The site on the DUF1667 domain-containing protein from a Clostridiaceae bacterium posed a mixed chemical problem. Aspartates and glutamates lay close to aliphatic side chains, on a surface that ran across helix, strand and loop. Covering nonpolar groups is generally favorable, but stripping water from the carboxylates beside them is costly.

Target sequence: MKKRIICTVCPQGCEITATFEGDKIVEFTGYGCPRGVEFARTEFTNPLRILSTSVKVEGGCYPLVSVRSDRGIPRSDLMDCMDIIRQVSVKVGTKRGSVVIEHILGSEANVITTADAK

Starting nanobody (VHH): QVQLQESGGGLVQAGGSLRLSCTASGRTRILRIMGWFRQAPGKEREFVATVDLYGGSTDYADSVKGRFTISRDNAKNTVYLQMNSLKPEDTAVYYCAAGPLSISRDESKYNYWGQGTQVTVSS

Folding the sequences together gives this model.
Amino acid sequence: MKKRIICTVCPQGCEITATFEGDKIVEFTGYGCPRGVEFARTEFTNPLRILSTSVKVEGGCYPLVSVRSDRGIPRSDLMDCMDIIRQVSVKVGTKRGSVVIEHILGSEANVITTADAK
Amino acid sequence: QVQLQESGGGLVQAGGSLRLSCTASGRTRILRIMGWFRQAPGKEREFVATVDLYGGSTDYADSVKGRFTISRDNAKNTVYLQMNSLKPEDTAVYYCAAGPLSISRDESKYNYWGQGTQVTVSS
Repeated sequence: MKKRIICTVCPQGCEITATFEGDKIVEFTGYGCPRGVEFARTEFTNPLRILSTSVKVEGGCYPLVSVRSDRGIPRSDLMDCMDIIRQVSVKVGTKRGSVVIEHILGSEANVITTADAK
Repeated sequence: QVQLQESGGGLVQAGGSLRLSCTASGRTRILRIMGWFRQAPGKEREFVATVDLYGGSTDYADSVKGRFTISRDNAKNTVYLQMNSLKPEDTAVYYCAAGPLSISRDESKYNYWGQGTQVTVSS
């Protein structure tokens, strides 16, 4: 099976083709540099995603408030991130944009509120 | 899904030393801090020392600064508490604790607890 993607690492815009055997990539073609191969591997295997979920609110009228990561998290890390978020609460009155978790899993990503906790 | 196992407690004379160990098992990737609390008979549990597993920064209760040293071996999922110049006042059950958030003395930030190990310092 083959899948294609346009590389966005540089202005060249290479069309990279990945050949799959089952879930595994066995070949890349169409890349113009090593950075293109790394870009394609990430996008086909372990893409970065914005995590969007909820965290518990203590002392409020509502049990939860929305949160998101402030940058992409590898897809493979999302379940571990959810386990951490599940263990965390914020106090009622926490304002939108507040950092709930710094550097989740040791990454550059923070988890921030996207609404006021009521 | 995270278990903590302490070891190294025991009886020691005042002025002596002990080294406590705590090994984490299970879903240890979600842990960020590991540390020690202690509870003497008839007293509330108190913070002793903690280490941030990401960057290695540490914090100590004032009563143990200069005498106790916390260290880590991330490859073994283990933290150590080296206790020197022990005093009878250090007698307590020592609990290993771990949590997913940044460094803190606040007991509520530690979601996982060991069973405790007895340290007795005789005069």

All structures and binding outcomes described here were predicted by computer, and none was measured. Residues are numbered sequentially along each chain, not by an antibody scheme. Each round began from the best design so far, called the template.

In the starting model, the binder's CDR1 faced the target's helical aspartates. Arg27 formed salt bridges with target Asp80 and Asp83, Arg29 did so with target Asp77 and Asp80, and Ile30 rested against target Asp80 and Ile84. Binder Arg32 and the CDR2 residue Tyr54 hydrogen-bonded to the target's backbone, while CDR3 covered target Ile84, Gln87 and Val88.

Following Gly55Tyr in CDR2, the first round's substitution, the target was predicted to be bound about as well as by the template. The glycine had made no lasting contact, whereas the tyrosine hydrogen-bonded to His103 in a target loop. That bond may only have replaced bonds to water, and the substitution was not kept.

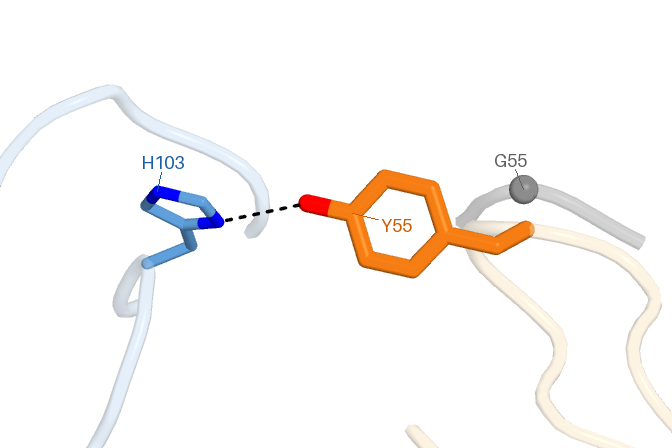
Gly55Tyr is shown beside target His103, with the old side chain gray, the new one orange and the target's residues blue. In every panel, a dashed line is a polar contact in that particular model; some don't hold up in repeat predictions, and the text doesn't count them.

With Tyr112His made in CDR3, binding was likely to be comparable. Histidine hydrogen-bonded to target Gln87 just as tyrosine had, suggesting that either polar ring could serve this amide. The template retained Tyr112.

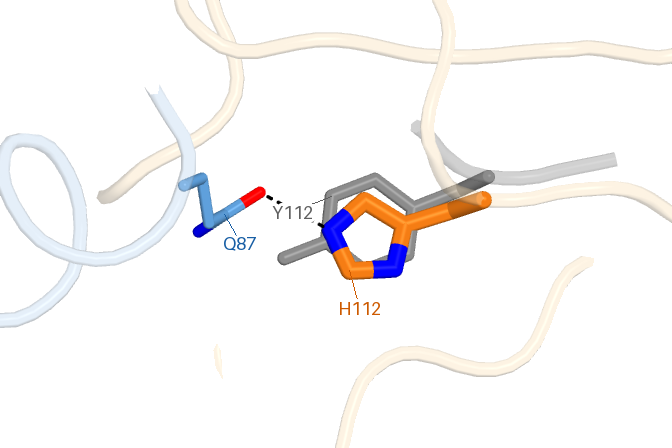
Tyr112His is shown with target Gln87.

Next came Ile30Tyr in CDR1: predicted binding held steady versus the template. The tyrosine preserved the packing against target Asp80 and Ile84, extended it to Asp83, and hydrogen-bonded to both aspartates. Elsewhere, binder Tyr54 lost its bond to the backbone of target Leu105, which may have offset those gains. Ile30 stayed in place.

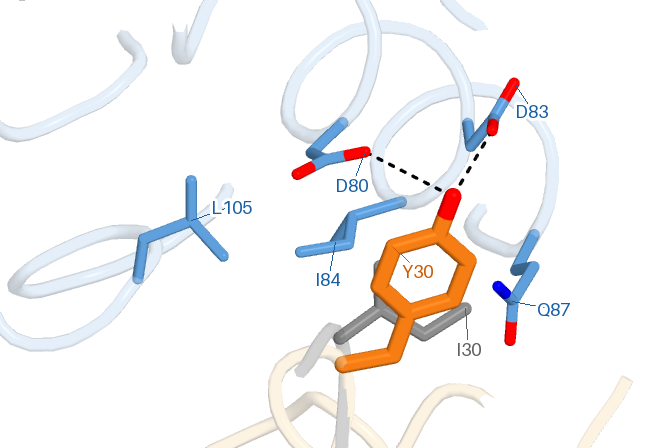
Ile30Tyr is shown among target Asp80, Asp83, Ile84, Gln87 and Leu105.

Arg32Leu/Leu101Gln, spanning CDR1 and CDR3, was assessed as probably a worse binder. In the template, Arg32 had hydrogen-bonded to the backbone of target Glu102, and Leu101 had lain against target Val88. The variant could not be placed reliably on the target and was dropped. Removing a polar side chain from the first position or putting an amide into the nonpolar contact at the second could each have been responsible.

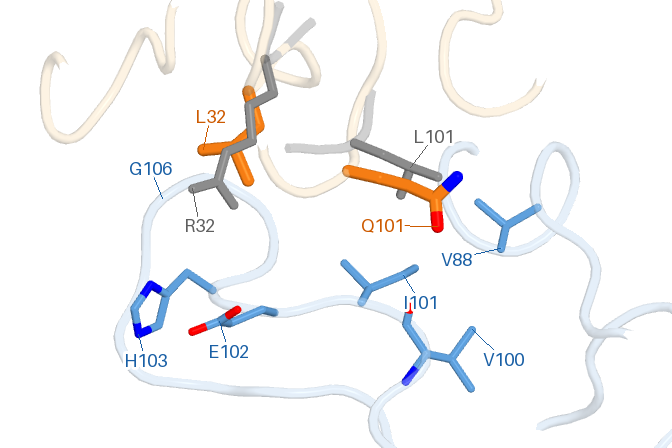
Arg32Leu/Leu101Gln is shown with target residues including Val88, Ile101 and Glu102.

The Arg29Leu variant was predicted to bind less strongly and was set aside. Leucine could not reproduce this CDR1 arginine's salt bridges to target Asp77 and Asp80, and the modelled complex became uncertain. Because the substitution came alone, it suggested that charge pairing at this acidic stretch was worth more than added hydrophobic surface.

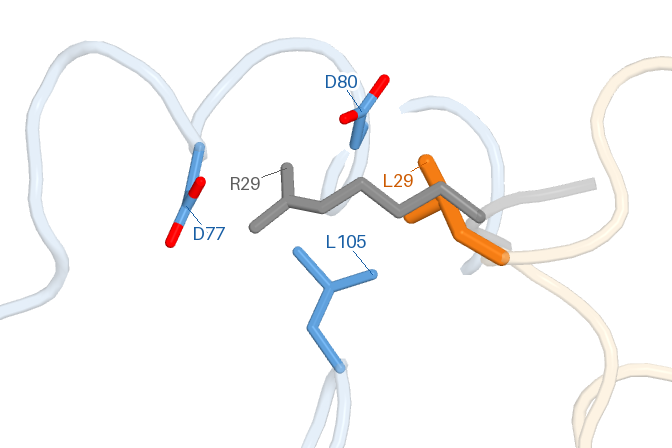
Arg29Leu is shown near target Asp77, Asp80 and Leu105.

Given Ile30Trp/Pro100Ile, the binder was expected to bind the target better, and this variant became the template. Where Ile30 had touched target Asp80 and Ile84, the tryptophan also spread over Asp83 and Gln87 and hydrogen-bonded to Asp80. In CDR3, binder position 100 shifted its packing from target Ile84 to Gln87. An indole offers both a broad nonpolar face and an NH donor, which plausibly suited this partly acidic helix, but the gain could not be assigned to either substitution alone.

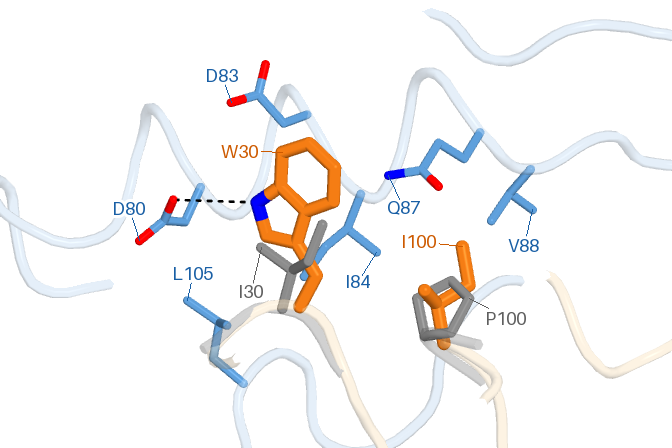
Ile30Trp/Pro100Ile is shown with target residues including Asp80, Asp83, Ile84 and Gln87.

After Arg32Tyr/Leu101Ile, the target was predicted to be bound far worse than by the template, which was left unchanged. The pair replaced the arginine that had bonded to the backbone of target Glu102 and altered the branching of the side chain beside target Val88. No dependable arrangement emerged. Trading arginine for an aromatic ring was the more drastic chemistry, although this round could not separate the two effects.

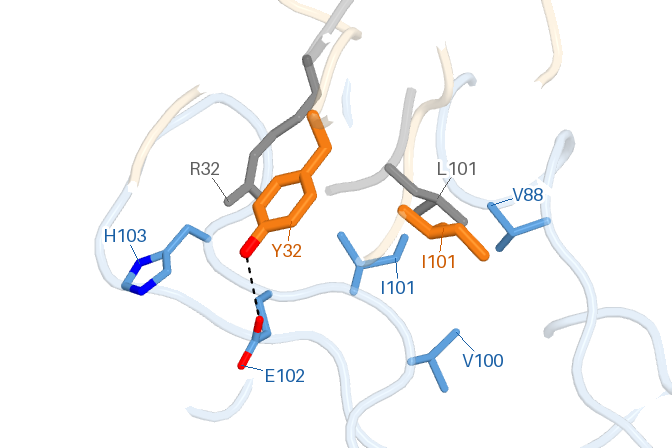
Arg32Tyr/Leu101Ile is shown with target Val88, Val100, Ile101, Glu102 and His103.

When Tyr54Glu was made in CDR2, predicted binding was far poorer, so Tyr54 remained. The tyrosine had nestled against target Leu105 and Gly106 and hydrogen-bonded to that loop's backbone. The glutamate's contacts could not be established, but it presumably gave up the ring's packing while bringing negative charge toward an already acidic surface.

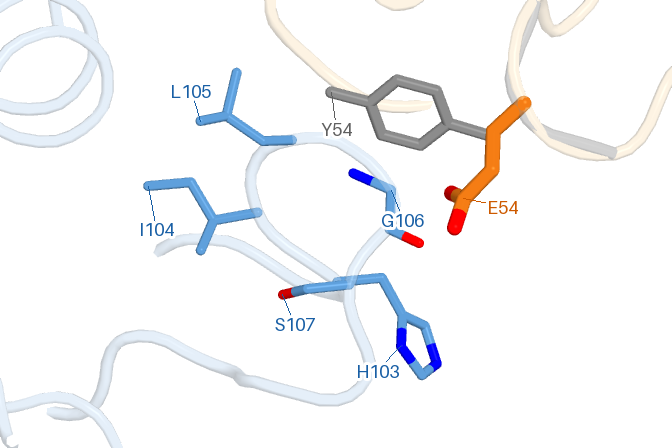
Tyr54Glu is laid onto the earlier design's pose, beside target His103 through Ser107.

The next round tried Ile100Arg in CDR3: computed binding deteriorated sharply versus the template. The isoleucine had leaned on target Gln87, whereas the arginine variant had no trustworthy placement and was discarded. A long, charged side chain was probably ill-suited to the neighborhood of target Ile84 and Val88, however acidic the wider site.

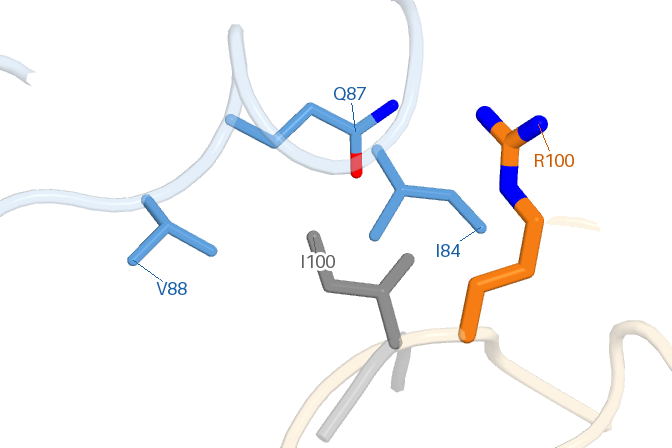
Ile100Arg is shown with target Ile84, Gln87 and Val88.

Trp30Gly/Ser102Gly/Ser108Asp was rated as probably a worse binder and was not adopted. Glycine at binder position 30 only grazed target Ile84 and Leu105, giving up the indole's broad coverage of the helix and its bond to target Asp80. CDR3 positions 102 and 108 made no persistent contact before or after. Loss of the tryptophan was the simplest explanation, though altered loop flexibility or the added negative charge could have contributed.

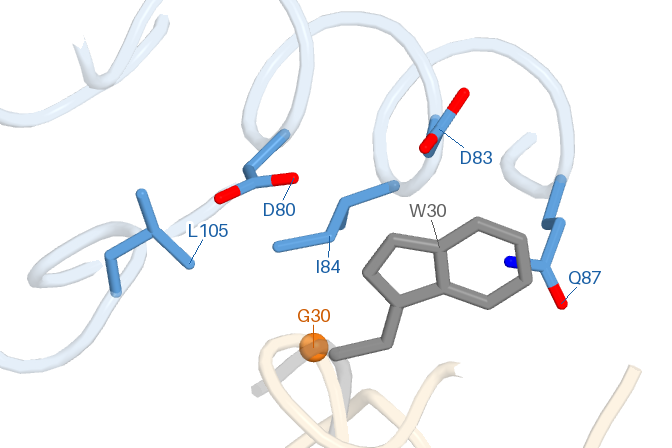
Trp30Gly is shown among target Asp80, Asp83, Ile84, Gln87 and Leu105.

The Ile100Trp variant was predicted to bind far less strongly and was also dropped. The isoleucine's contact with target Gln87 gave way to a complex too uncertain to interpret. Since tryptophan and arginine differ in charge but are both large, limited room at binder position 100 was a reasonable inference.

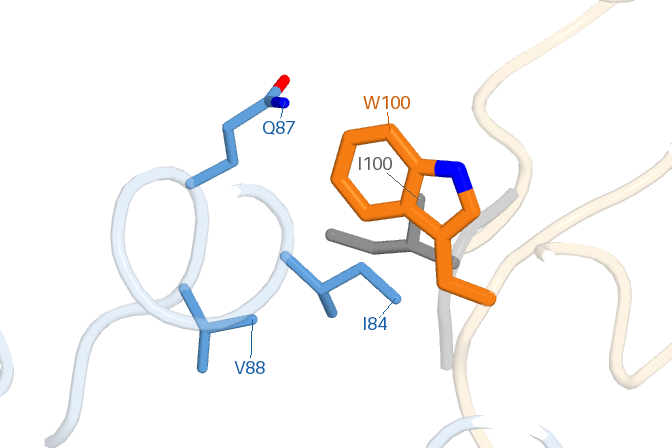
Ile100Trp is shown beside target Ile84, Gln87 and Val88.

Given Arg27Tyr/Arg32Tyr/Tyr112Glu, the binder was expected to bind the target far worse, and the template stood. In that template, Arg27 had paired with target Asp83, Arg32 had bonded to the backbone of target Glu102, and Tyr112 had bonded to target Gln87. The variant settled into no clear binding mode. Removing two positive charges and adding a negative one probably disfavored the acidic site, but no single substitution could be blamed.

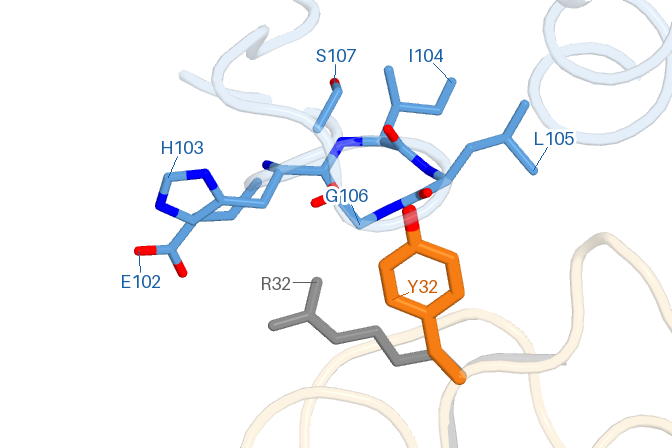
Arg32Tyr is shown with the variant laid onto the earlier design's pose, beside target Glu102 through Ser107.

Following Ile100Val, the target was predicted to be bound better than by the template, and the valine was carried forward. Shorter by one carbon, it kept the contact with target Gln87 and also met target Ile84. Binder Asn111 gained a hydrogen bond to the backbone of target Gln87. The smaller branched side chain may have let CDR3 sit more snugly, consistent with the results for arginine and tryptophan.

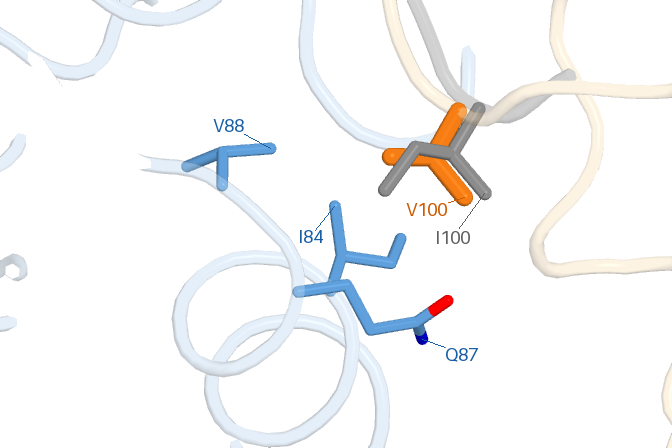
Ile100Val is shown against target Ile84, Gln87 and Val88.

With Arg27Lys/Met34Thr/Gly55Tyr made across CDR1 and CDR2, binding was likely to be better, and all three substitutions entered the template. Lys27 formed a salt bridge with target Asp80, where the arginine had paired with Asp83. Binder position 34 had no stable contact as either methionine or threonine. Unlike the glycine, Tyr55 hydrogen-bonded to target Glu102 and His103 and lay against Glu102.

The neighbors adjusted too. Binder Arg32 gained a salt bridge with target Glu102, while binder Arg29 lost its bridge to target Asp80. Binder Tyr54 came to rest on target His103, giving up its packing against Leu105 and its backbone bond to Gly106. Closer engagement around target Glu102 may have explained the gain, but Gly55Tyr alone had been neutral in the starting design, so any benefit from it seemed to depend on other substitutions.

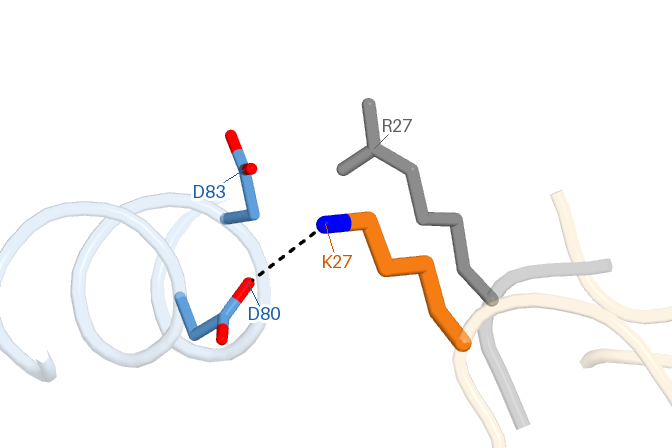
Arg27Lys is shown with target Asp80 and Asp83.

Then came Leu101Ile in CDR3: modelled binding held level with the template. The binder's leucine had touched both Val88 and Ile101 of the target, whereas its isomer reached only Val88. Leucine was retained. This tolerance suggested that Arg32Tyr had been the costly half of the earlier Arg32Tyr/Leu101Ile pair, although the template had changed since.

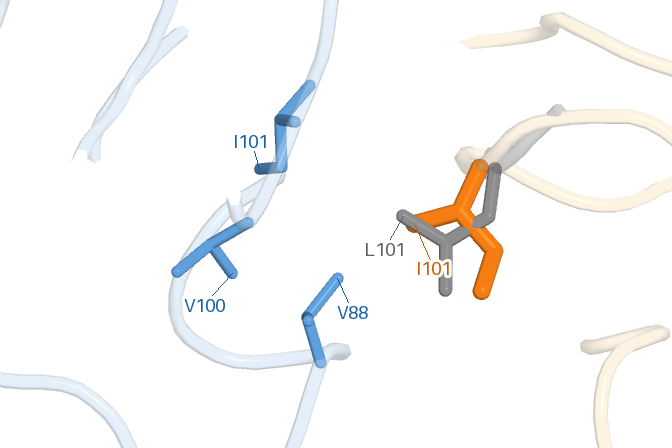
Binder Leu101Ile is shown with target Val88, Val100 and Ile101.

The best design overall carried Arg27Lys/Ile30Trp/Met34Thr/Gly55Tyr/Pro100Val. It was predicted to bind far better than the starting nanobody, and its interface was modelled with confidence.

Final sequence: QVQLQESGGGLVQAGGSLRLSCTASGKTRWLRITGWFRQAPGKEREFVATVDLYYGSTDYADSVKGRFTISRDNAKNTVYLQMNSLKPEDTAVYYCAAGVLSISRDESKYNYWGQGTQVTVSS

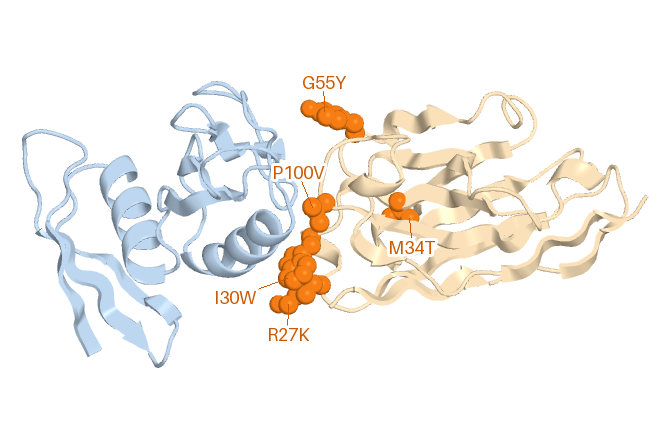
The final complex is shown with the target pale blue, the binder pale orange and the side chains that differ from the start as orange spheres.

Taken together, the predictions favored positive side chains opposite the target's acids: binder Lys27 at Asp80, Arg29 at Asp77 and Arg32 at Glu102. Only Arg29 was tested alone, but every variant lacking Arg32 also fared worse. The favored designs laid a broad, hydrogen-bonding aromatic, Trp30, over the target helix. In the best of them, binder Tyr54 and Tyr55 engaged the region around target His103, with the case for Tyr54 the clearer.

In CDR3, the predictions favored a compact aliphatic side chain at position 100, with valine facing target Ile84 and Gln87. They accepted leucine or isoleucine at binder position 101 against target Val88, and tyrosine or histidine at 112 as a partner for target Gln87. They argued against removing CDR1's positive charges, stripping the side chain from position 30, putting an acid at 54, or crowding position 100 with a large residue.